# Side-chain recognition between a nanobody and a DUF2294 protein

The target is a DUF2294 domain-containing protein from Cyanophyceae, the cyanobacteria, and the binder is a nanobody of 115 residues.

Target sequence: MTEESPTRGQAERMLAQRIQALYKEQLGQRPERITCQFFDEKLAIVLEKIVTPVEQLLLETDRQALAQQLRLEIDEAIQHQLVALIQEIAGVSVKSALIKTELTHDYSGLIVLLSNVPYVRDPLTIPKVKKEKVSDRDNDE

Starting nanobody: QLQLVESGGGLVQAGGSMRLSCAASRNDGILFWGWHRQAPGKQRELVAKIVYKLTTYADSVKGRFTISRDNTKNTVYLQMNSLKVEDTAVYYCAAFVAVDGRTYWGQGTQVTVSS

In silico complex, binder last:
């Protein structure tokens, strides 16, 4: 069925969808928006609206330090599974991944160093007519 | 206040399996659970941790041990397979409670792996 590698845009969308599913399965809710972008041998990921109900309650009751501690545990644990997904989709190994969550602005960011450029096809040879895909191509990022 | 009771320890032959259980006296907002162990003469070390469904394992037990939880029973489990003599230790259950900002510990259960 998948006899050829995905385009860069397809890999980015597949990764975002898989991450949505991972967060839903593991934390009971999914981020509102996930943006993934490969560039050279690197990957950037932004996850928006990731604060869990328990974390929100802690923030609302002036327990910010505890909310941060809980988030550190979540991010540490989920990073292993994120790395596995990234390697599966990108077709190359991950050398290093950094994750940071900003609870007050409700987002997480990852910067990932890959062992090589991802195993994807050149997106310039596959024209697409889609809102998100066209925007990525038009914006050159 | 919050009490944690481990069970399931004992003597097992190398290569064997064992399942530890830890029950909390009540559900007081436990955010995450862990299993730790302390071998004679050594420092207590993390074995496995679970937050929501996310799990983390020490390298020495990865692939052999599985942590899981049952929120309806306020219980965490540690399934230990392919046991080695080096797994011999007292195993402690831990639970972190947000409202207290504290980790609560069980009394420990002895696991002895014979060659």
């Amino acid at each position: 069925m998948t006899e050829e590698s995905p385009t860069r845009g397809q890999a980015e969308r597949m990764l975002a969808q898989r991450i949505q599913a991972l967060y839903k399965e593991q934390l009971g809710q999914r981020p509102e928006r996930i943006t993934c972008q490969f560039f050279d041998e690197k990957l950037a990921i932004v996850l928006e609206k990731i604060v869990t109900p328990v974390e929100q309650l802690l923030l609302e009751t002036d327990r910010q330090a505890l909310a941060q501690q809980l988030r550190l545990e979540i991010d540490e644990a989920i990073q292993h599974q994120l790395v596995a997904l990234i390697q599966e989709i990108a077709g190359v190994s991950v050398k290093s991944a950094l994750i940071k969550t900003e609870l007050t602005h409700d987002y997480s960011g990852l910067i990932v160093l890959l062992s090589n450029v991802p195993y994807v096809r050149d997106p310039l040879t596959i024209p697409k007519v889609k809102k998100e895909k066209v925007s990525d191509r038009d914006n050159d990022e | 206040q919050l009490q944690l009771v481990e069970s399931g320890g004992g003597l097992v032959q190398a290569g064997g399996s064992m399942r530890l259980s830890c029950a909390a006296s009540r559900n007081d907002g436990i955010l995450f659970w862990g299993w730790h162990r302390q071998a004679p003469g050594k420092q207590r070390e993390l074995v496995a941790k679970i937050v929501y469904k996310l799990t983390t394992y020490a390298d020495s037990v990865k692939g052999r041990f599985t942590i899981s939880r049952d929120n309806t029973k306020n219980t965490v489990y540690l399934q230990m397979n392919s046991l080695k003599v080096e797994d011999t230790a007292v195993y402690y259950c831990a639970a972190f409670v947000a409202v207290d900002g504290r980790t609560y510990w069980g009394q420990g259960t002895q696991v002895t792996v014979s060659s």

The site is mostly helical. It mixes hydrophobic target residues, including L27, L57, L58, L66, L70 and I74, with the acidic E25, E73 and E76, while loops supply T52 and R63. Numbering runs sequentially along each chain and follows no antibody convention.

All structures and effects on binding described here are computed, not measured. Each variant is made from, and compared with, the working design, meaning the best design up to that point.

## 1. K49R and V51M

Together, the CDR2 mutations K49R and V51M are predicted to impair binding severely. In the starting nanobody, K49 lies against target E73 and forms salt bridges with E73 and E76, while V51 touches target E73 and I74. The variant cannot be placed reliably on the target. Arginine keeps the charge and methionine stays hydrophobic, so size or shape may be the difficulty, though neither mutation can be blamed alone.

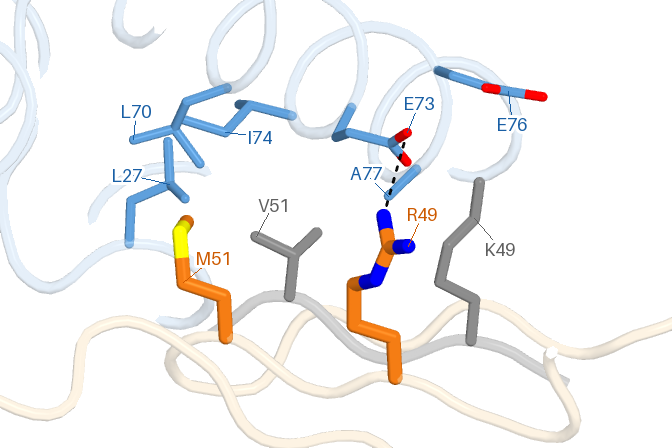
V51M and K49R near target E73, I74 and E76, with old side chains in gray, new ones in orange and target residues in blue. Each close-up shows one of several predicted models, with close polar atoms joined by dashes; the text counts only contacts that most of the models share.

## 2. Y52N

Y52N, in CDR2, is predicted to impair binding greatly. The binder's tyrosine rests against target L27, T52 and I74 and hydrogen-bonds to that threonine. With asparagine, no dependable model of the complex emerges. Asparagine can form hydrogen bonds, but probably lacks the reach and nonpolar surface to replace the ring.

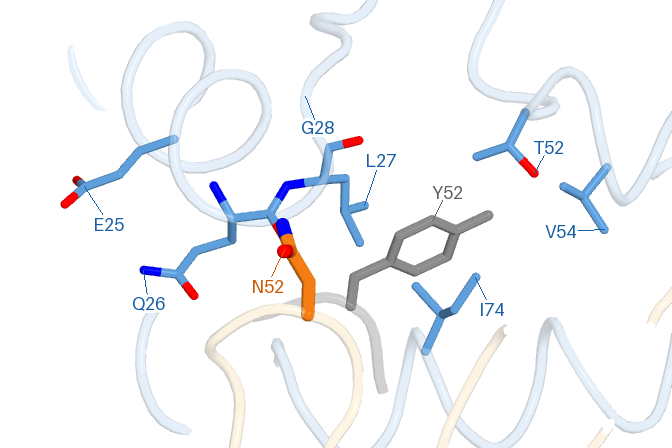
Y52N beside target L27, T52 and I74.

## 3. F32Y and V99A

Pairing F32Y in CDR1 with V99A in CDR3 is predicted to improve binding, and both mutations enter the working design. Tyrosine preserves the ring's contact with target E73 and adds a hydrogen bond to target Q69. Binder position 99 bonds to target R63 through its backbone, which alanine does just as valine did. The added hydrogen bond is a plausible source of the gain, but the two effects are not separated.

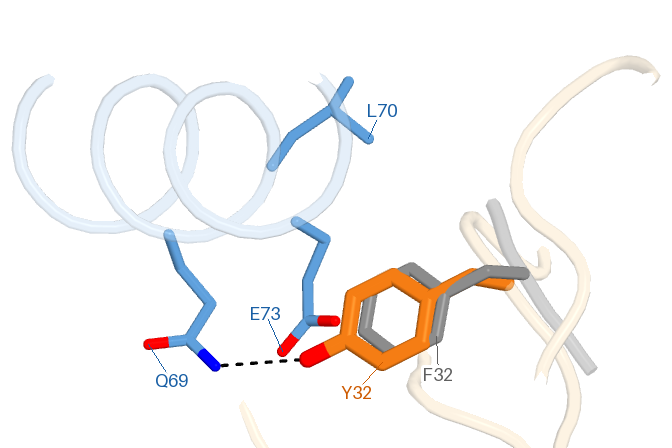
F32Y with target Q69, L70 and E73.

## 4. Y32F and G101A

The reversal Y32F, combined with G101A in CDR3, is predicted to impair binding. The ring stays against target E73, but the hydrogen bond to Q69 disappears with the hydroxyl. Binder position 101 only grazes target L66, as either glycine or alanine. The cost could come from the missing bond, from reduced loop flexibility without glycine, or from both. The working design keeps Y32 and G101.

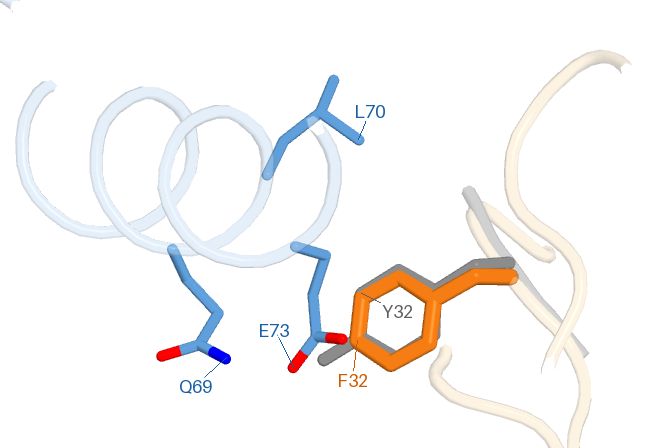
Y32F next to target Q69, L70 and E73.

## 5. A98M

In CDR3, A98M is predicted to improve binding substantially, and it is carried forward. Alanine contributes only a backbone hydrogen bond to target R63. Methionine retains that bond and also reaches target L58. A reasonable inference is that a longer, uncharged side chain covers surface that alanine leaves open, without disturbing the backbone attachment.

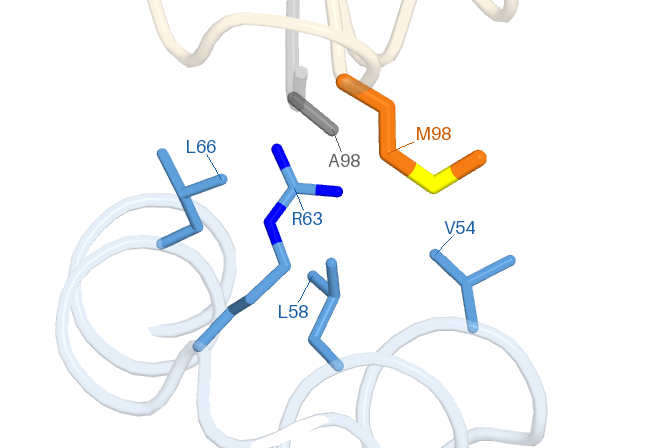
A98M among target V54, L58, R63 and L66.

## 6. Y52W

The CDR2 mutation Y52W is predicted to impair binding sharply. Tryptophan still meets target L27, T52 and I74, and adds V54, but the hydrogen bond to target T52 is gone. Other losses follow: binder L31 leaves target L70, binder V51 leaves target I74, and the backbone hydrogen bond between binder K53 and target Q26 breaks. The larger ring appears to gain its local contact at the expense of the surrounding fit.

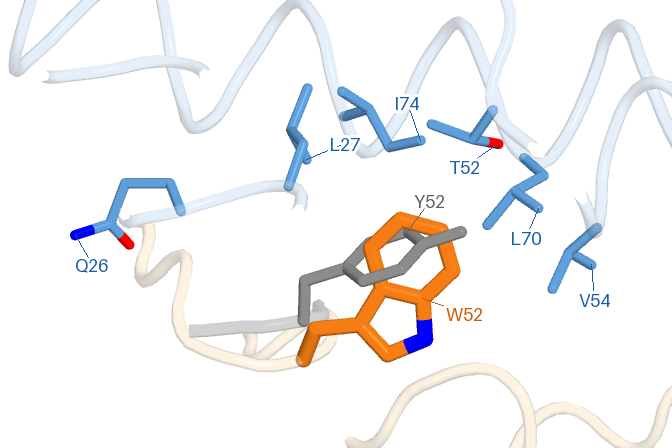
Y52W with target L27, T52, V54 and I74.

## 7. Y52Q

At the same position, Y52Q is predicted to impair binding. Glutamine only brushes target Q26, L27 and T52, reproducing neither the packing nor the hydrogen bond of tyrosine. The penalty is smaller than with asparagine or tryptophan, but all three suggest a site suited to tyrosine's particular combination of ring size and hydroxyl. Binder Y52 stays.

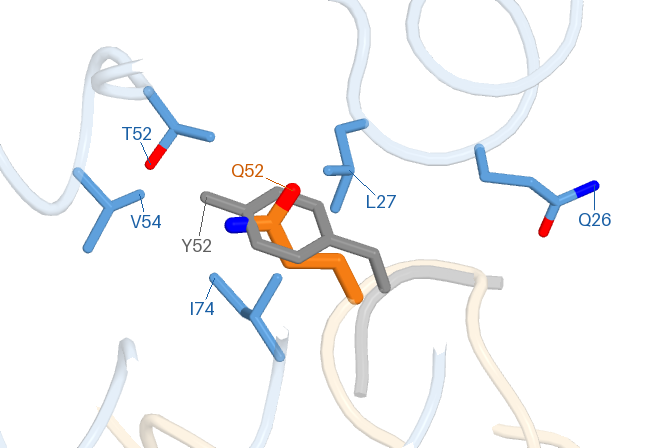
Y52Q near target Q26, L27 and T52.

## 8. T56N

T56N, in CDR2, is predicted to leave binding essentially unchanged. Threonine makes only glancing contact with target A77 and H80, whereas asparagine hydrogen-bonds to H80. At the edge of an interface, such a bond may do little more than replace one made with water. The working design retains T56.

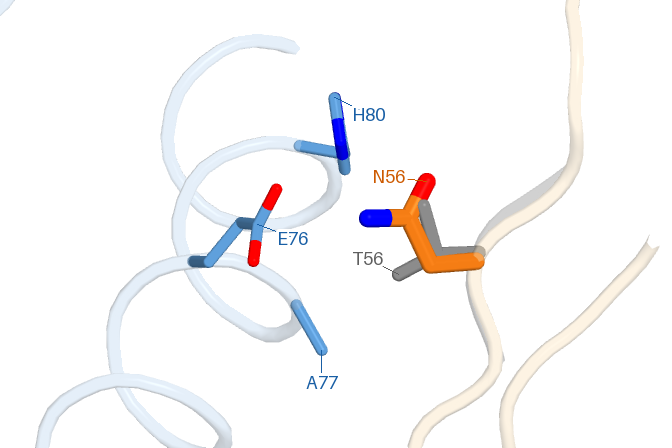
T56N beside target E76, A77 and H80.

## 9. F96K

The CDR3 mutation F96K is predicted to improve binding, and it joins the working design. Phenylalanine lies against target L66 and Q69, and lysine keeps only the L66 contact. Meanwhile CDR1 gains contacts, with binder L31 reaching target L66 and binder Y32 reaching target L70. Lysine's hydrocarbon stem can rest on a leucine, and removing the rigid ring may let the neighbouring loop settle closer.

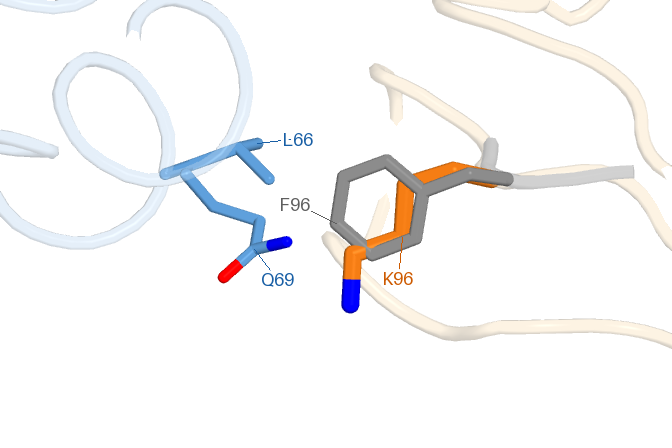
F96K with target L66 and Q69.

## 10. K53R and L54H

Changing adjacent CDR2 residues with K53R and L54H is predicted to impair binding severely. In the working design, K53 forms a salt bridge with target E25 and engages Q26 through both packing and a backbone-to-backbone hydrogen bond. Binder L54 nestles among target Q26, I74, A77 and I78. The variant has no trustworthy bound arrangement. Polar histidine is probably a poor match for those largely nonpolar surroundings, although arginine may share the responsibility.

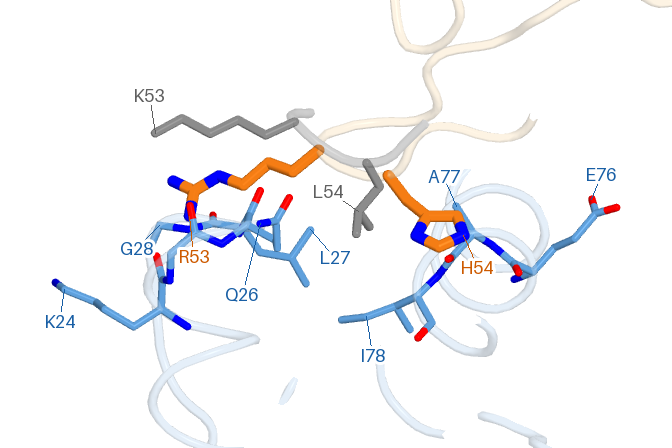
L54H and K53R, with the variant overlaid on the earlier design's pose, near target E25, Q26, A77 and I78.

## 11. K49F and K53R

A variant carrying K49F and K53R is predicted to impair binding greatly. Phenylalanine still touches target E73 but cannot form the salt bridges to E73 and E76, and binder V51 also loses its contact with E73. Binder R53 keeps both interactions with target Q26, but trades the E25 salt bridge for a hydrogen bond to that residue's backbone. Lost charge pairing is the likely cause, with the share of each position unresolved. Both lysines remain.

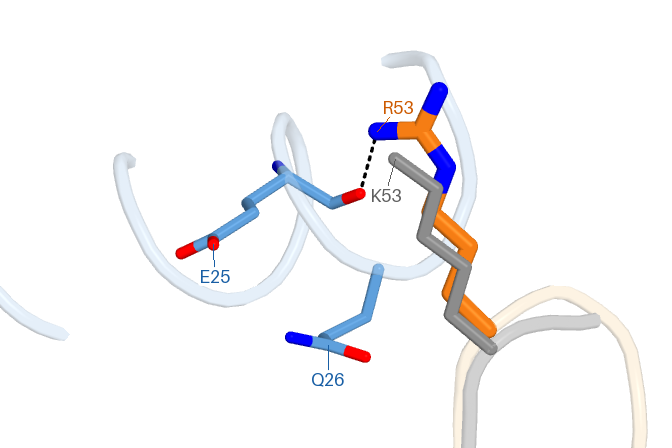
K53R alongside target E25 and Q26.

## 12. M98L

With M98L in CDR3, predicted binding stays about the same. In the current working design, M98 touches both L57 and L58 of the target. Leucine gives up L57 but keeps L58 and the backbone hydrogen bond to target R63, which suggests that methionine's exact shape is not essential. The mutation is not adopted.

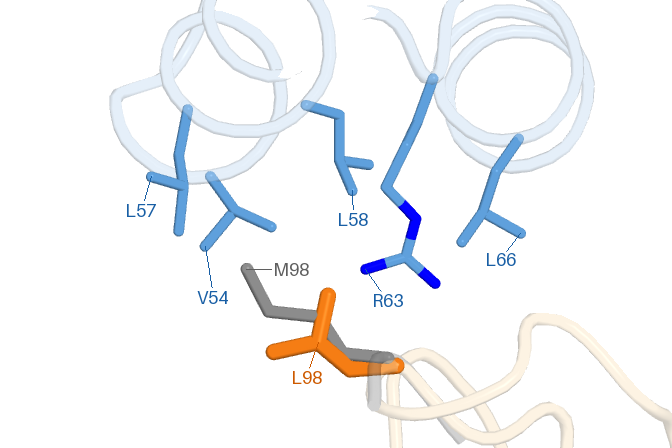
M98L among target L57, L58 and R63.

## 13. K49D and T56L

The CDR2 pair K49D and T56L is predicted to impair binding heavily. Binder K49 ordinarily pairs with target E73 and E76, while T56 only skims target A77 and H80. The variant's placement is too uncertain to assign new contacts. Repulsion between aspartate and the target's glutamates is the simplest explanation, though a contribution from leucine cannot be excluded.

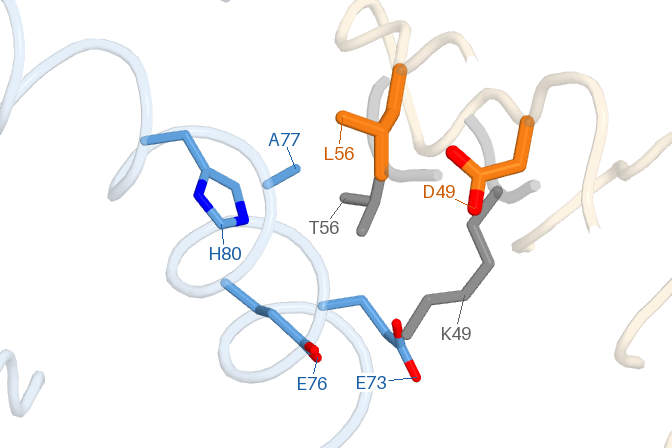
K49D and T56L with target E73, E76, A77 and H80.

## 14. Y32F and M98Q

Combining Y32F with M98Q makes little difference to predicted binding, and neither is carried forward. By this stage binder Y32 lies against target L70 and E73 without its earlier hydrogen bond to Q69. Phenylalanine touches all three, so the hydroxyl seems dispensable here.

Binder Q98 keeps the backbone bond to target R63 but loses the packing against L57 and L58. The contacts do not explain why this costs so little. The mutations may offset each other, or a long neutral side chain may suffice.

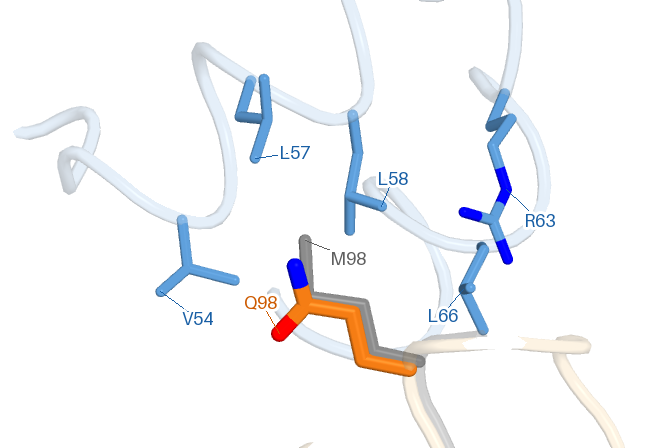
M98Q near target L57, L58 and R63.

## 15. M98E

On its own, M98E is predicted to impair binding drastically. Where methionine meets target L57 and L58 and bonds through its backbone to R63, glutamate yields no reliable complex. Since the similarly sized glutamine is tolerated, at least alongside Y32F, charge is the probable cause. A carboxylate is costly to strip of water beside leucines, and the nearby target R63 apparently does not compensate.

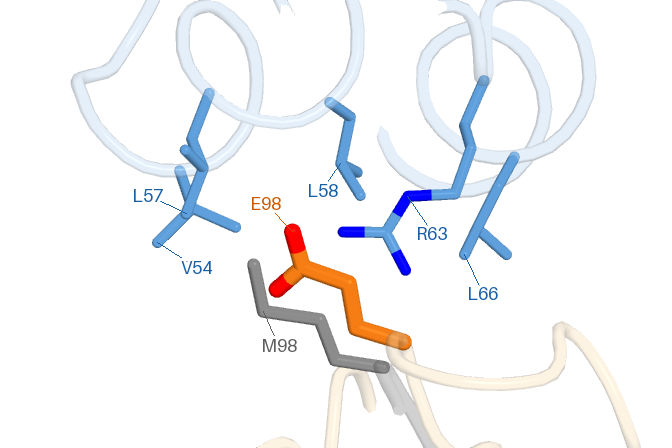
M98E, with the variant overlaid on the earlier design's pose, beside target L57, L58, R63 and L66.

## 16. Y32N

In CDR1, Y32N is predicted to impair binding severely. Tyrosine spans target L70 and E73, and with asparagine the model finds no convincing way to seat the nanobody. Phenylalanine preserves an interface in the designs that carry it, so the broad aromatic ring appears to matter more than hydrogen-bonding ability.

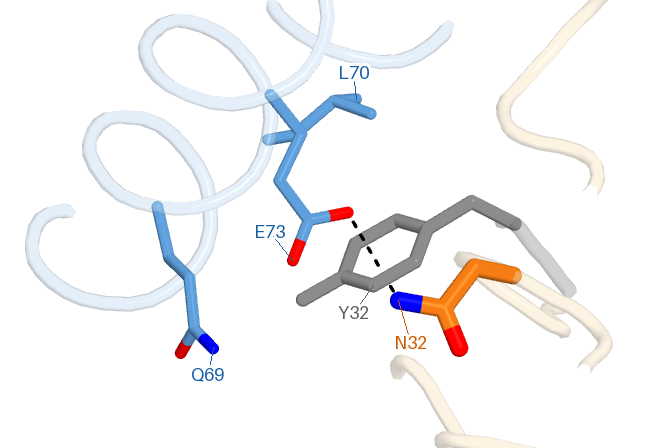
Y32N facing target Q69, L70 and E73.

## 17. K49S

The single mutation K49S is predicted to impair binding greatly. Lysine's salt bridges to target E73 and E76 are beyond a short, neutral serine, and no well-defined complex results. This variant isolates binder position 49 and supports the inference that it needs a positive charge delivered with lysine's reach and shape.

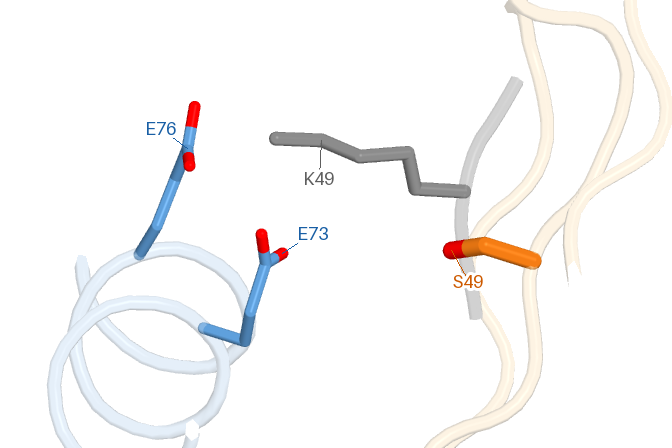
K49S opposite target E73 and E76.

## The resulting design

The best design overall is variant 9, which carries F32Y, F96K, A98M and V99A. Together these mutations are predicted to improve binding greatly over the starting nanobody, and the interface is modelled with confidence.

Final sequence: QLQLVESGGGLVQAGGSMRLSCAASRNDGILYWGWHRQAPGKQRELVAKIVYKLTTYADSVKGRFTISRDNTKNTVYLQMNSLKVEDTAVYYCAAKVMADGRTYWGQGTQVTVSS

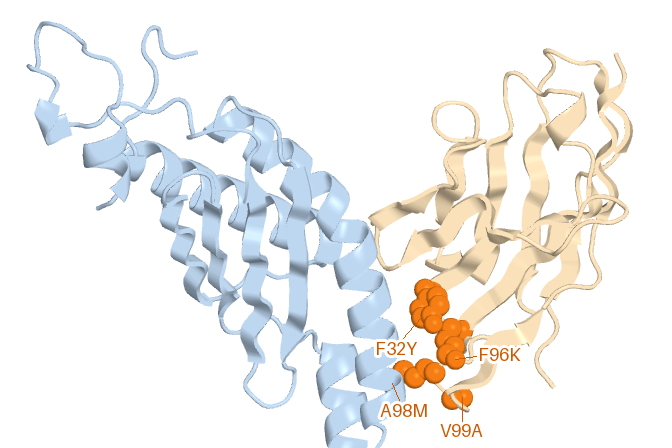
The whole final complex, with the target in pale blue, the binder in pale orange and the side chains that differ from the start as orange spheres.

## What the target asks of a binder

The predictions favor keeping the original CDR2. Binder K49 pairs with target E73 and E76, and binder K53 with target E25. The binder's V51 and L54 supply aliphatic surface around target I74, while its Y52 combines ring packing with a hydrogen bond to target T52. The evidence for binder positions 51, 53 and 54 is less direct, since each changes only alongside another mutation.

In the other binder loops, the predictions favor an aromatic ring at 32, which with L31 covers target L70, and lysine over phenylalanine at 96. Position 98 does best with an uncharged side chain larger than alanine, such as methionine or leucine, and a backbone bonded to target R63.

They argue against removing or reversing the charge at binder position 49, putting an amide or a larger ring at 52, exchanging the ring at 32 for a small polar group, and placing a negative charge at 98.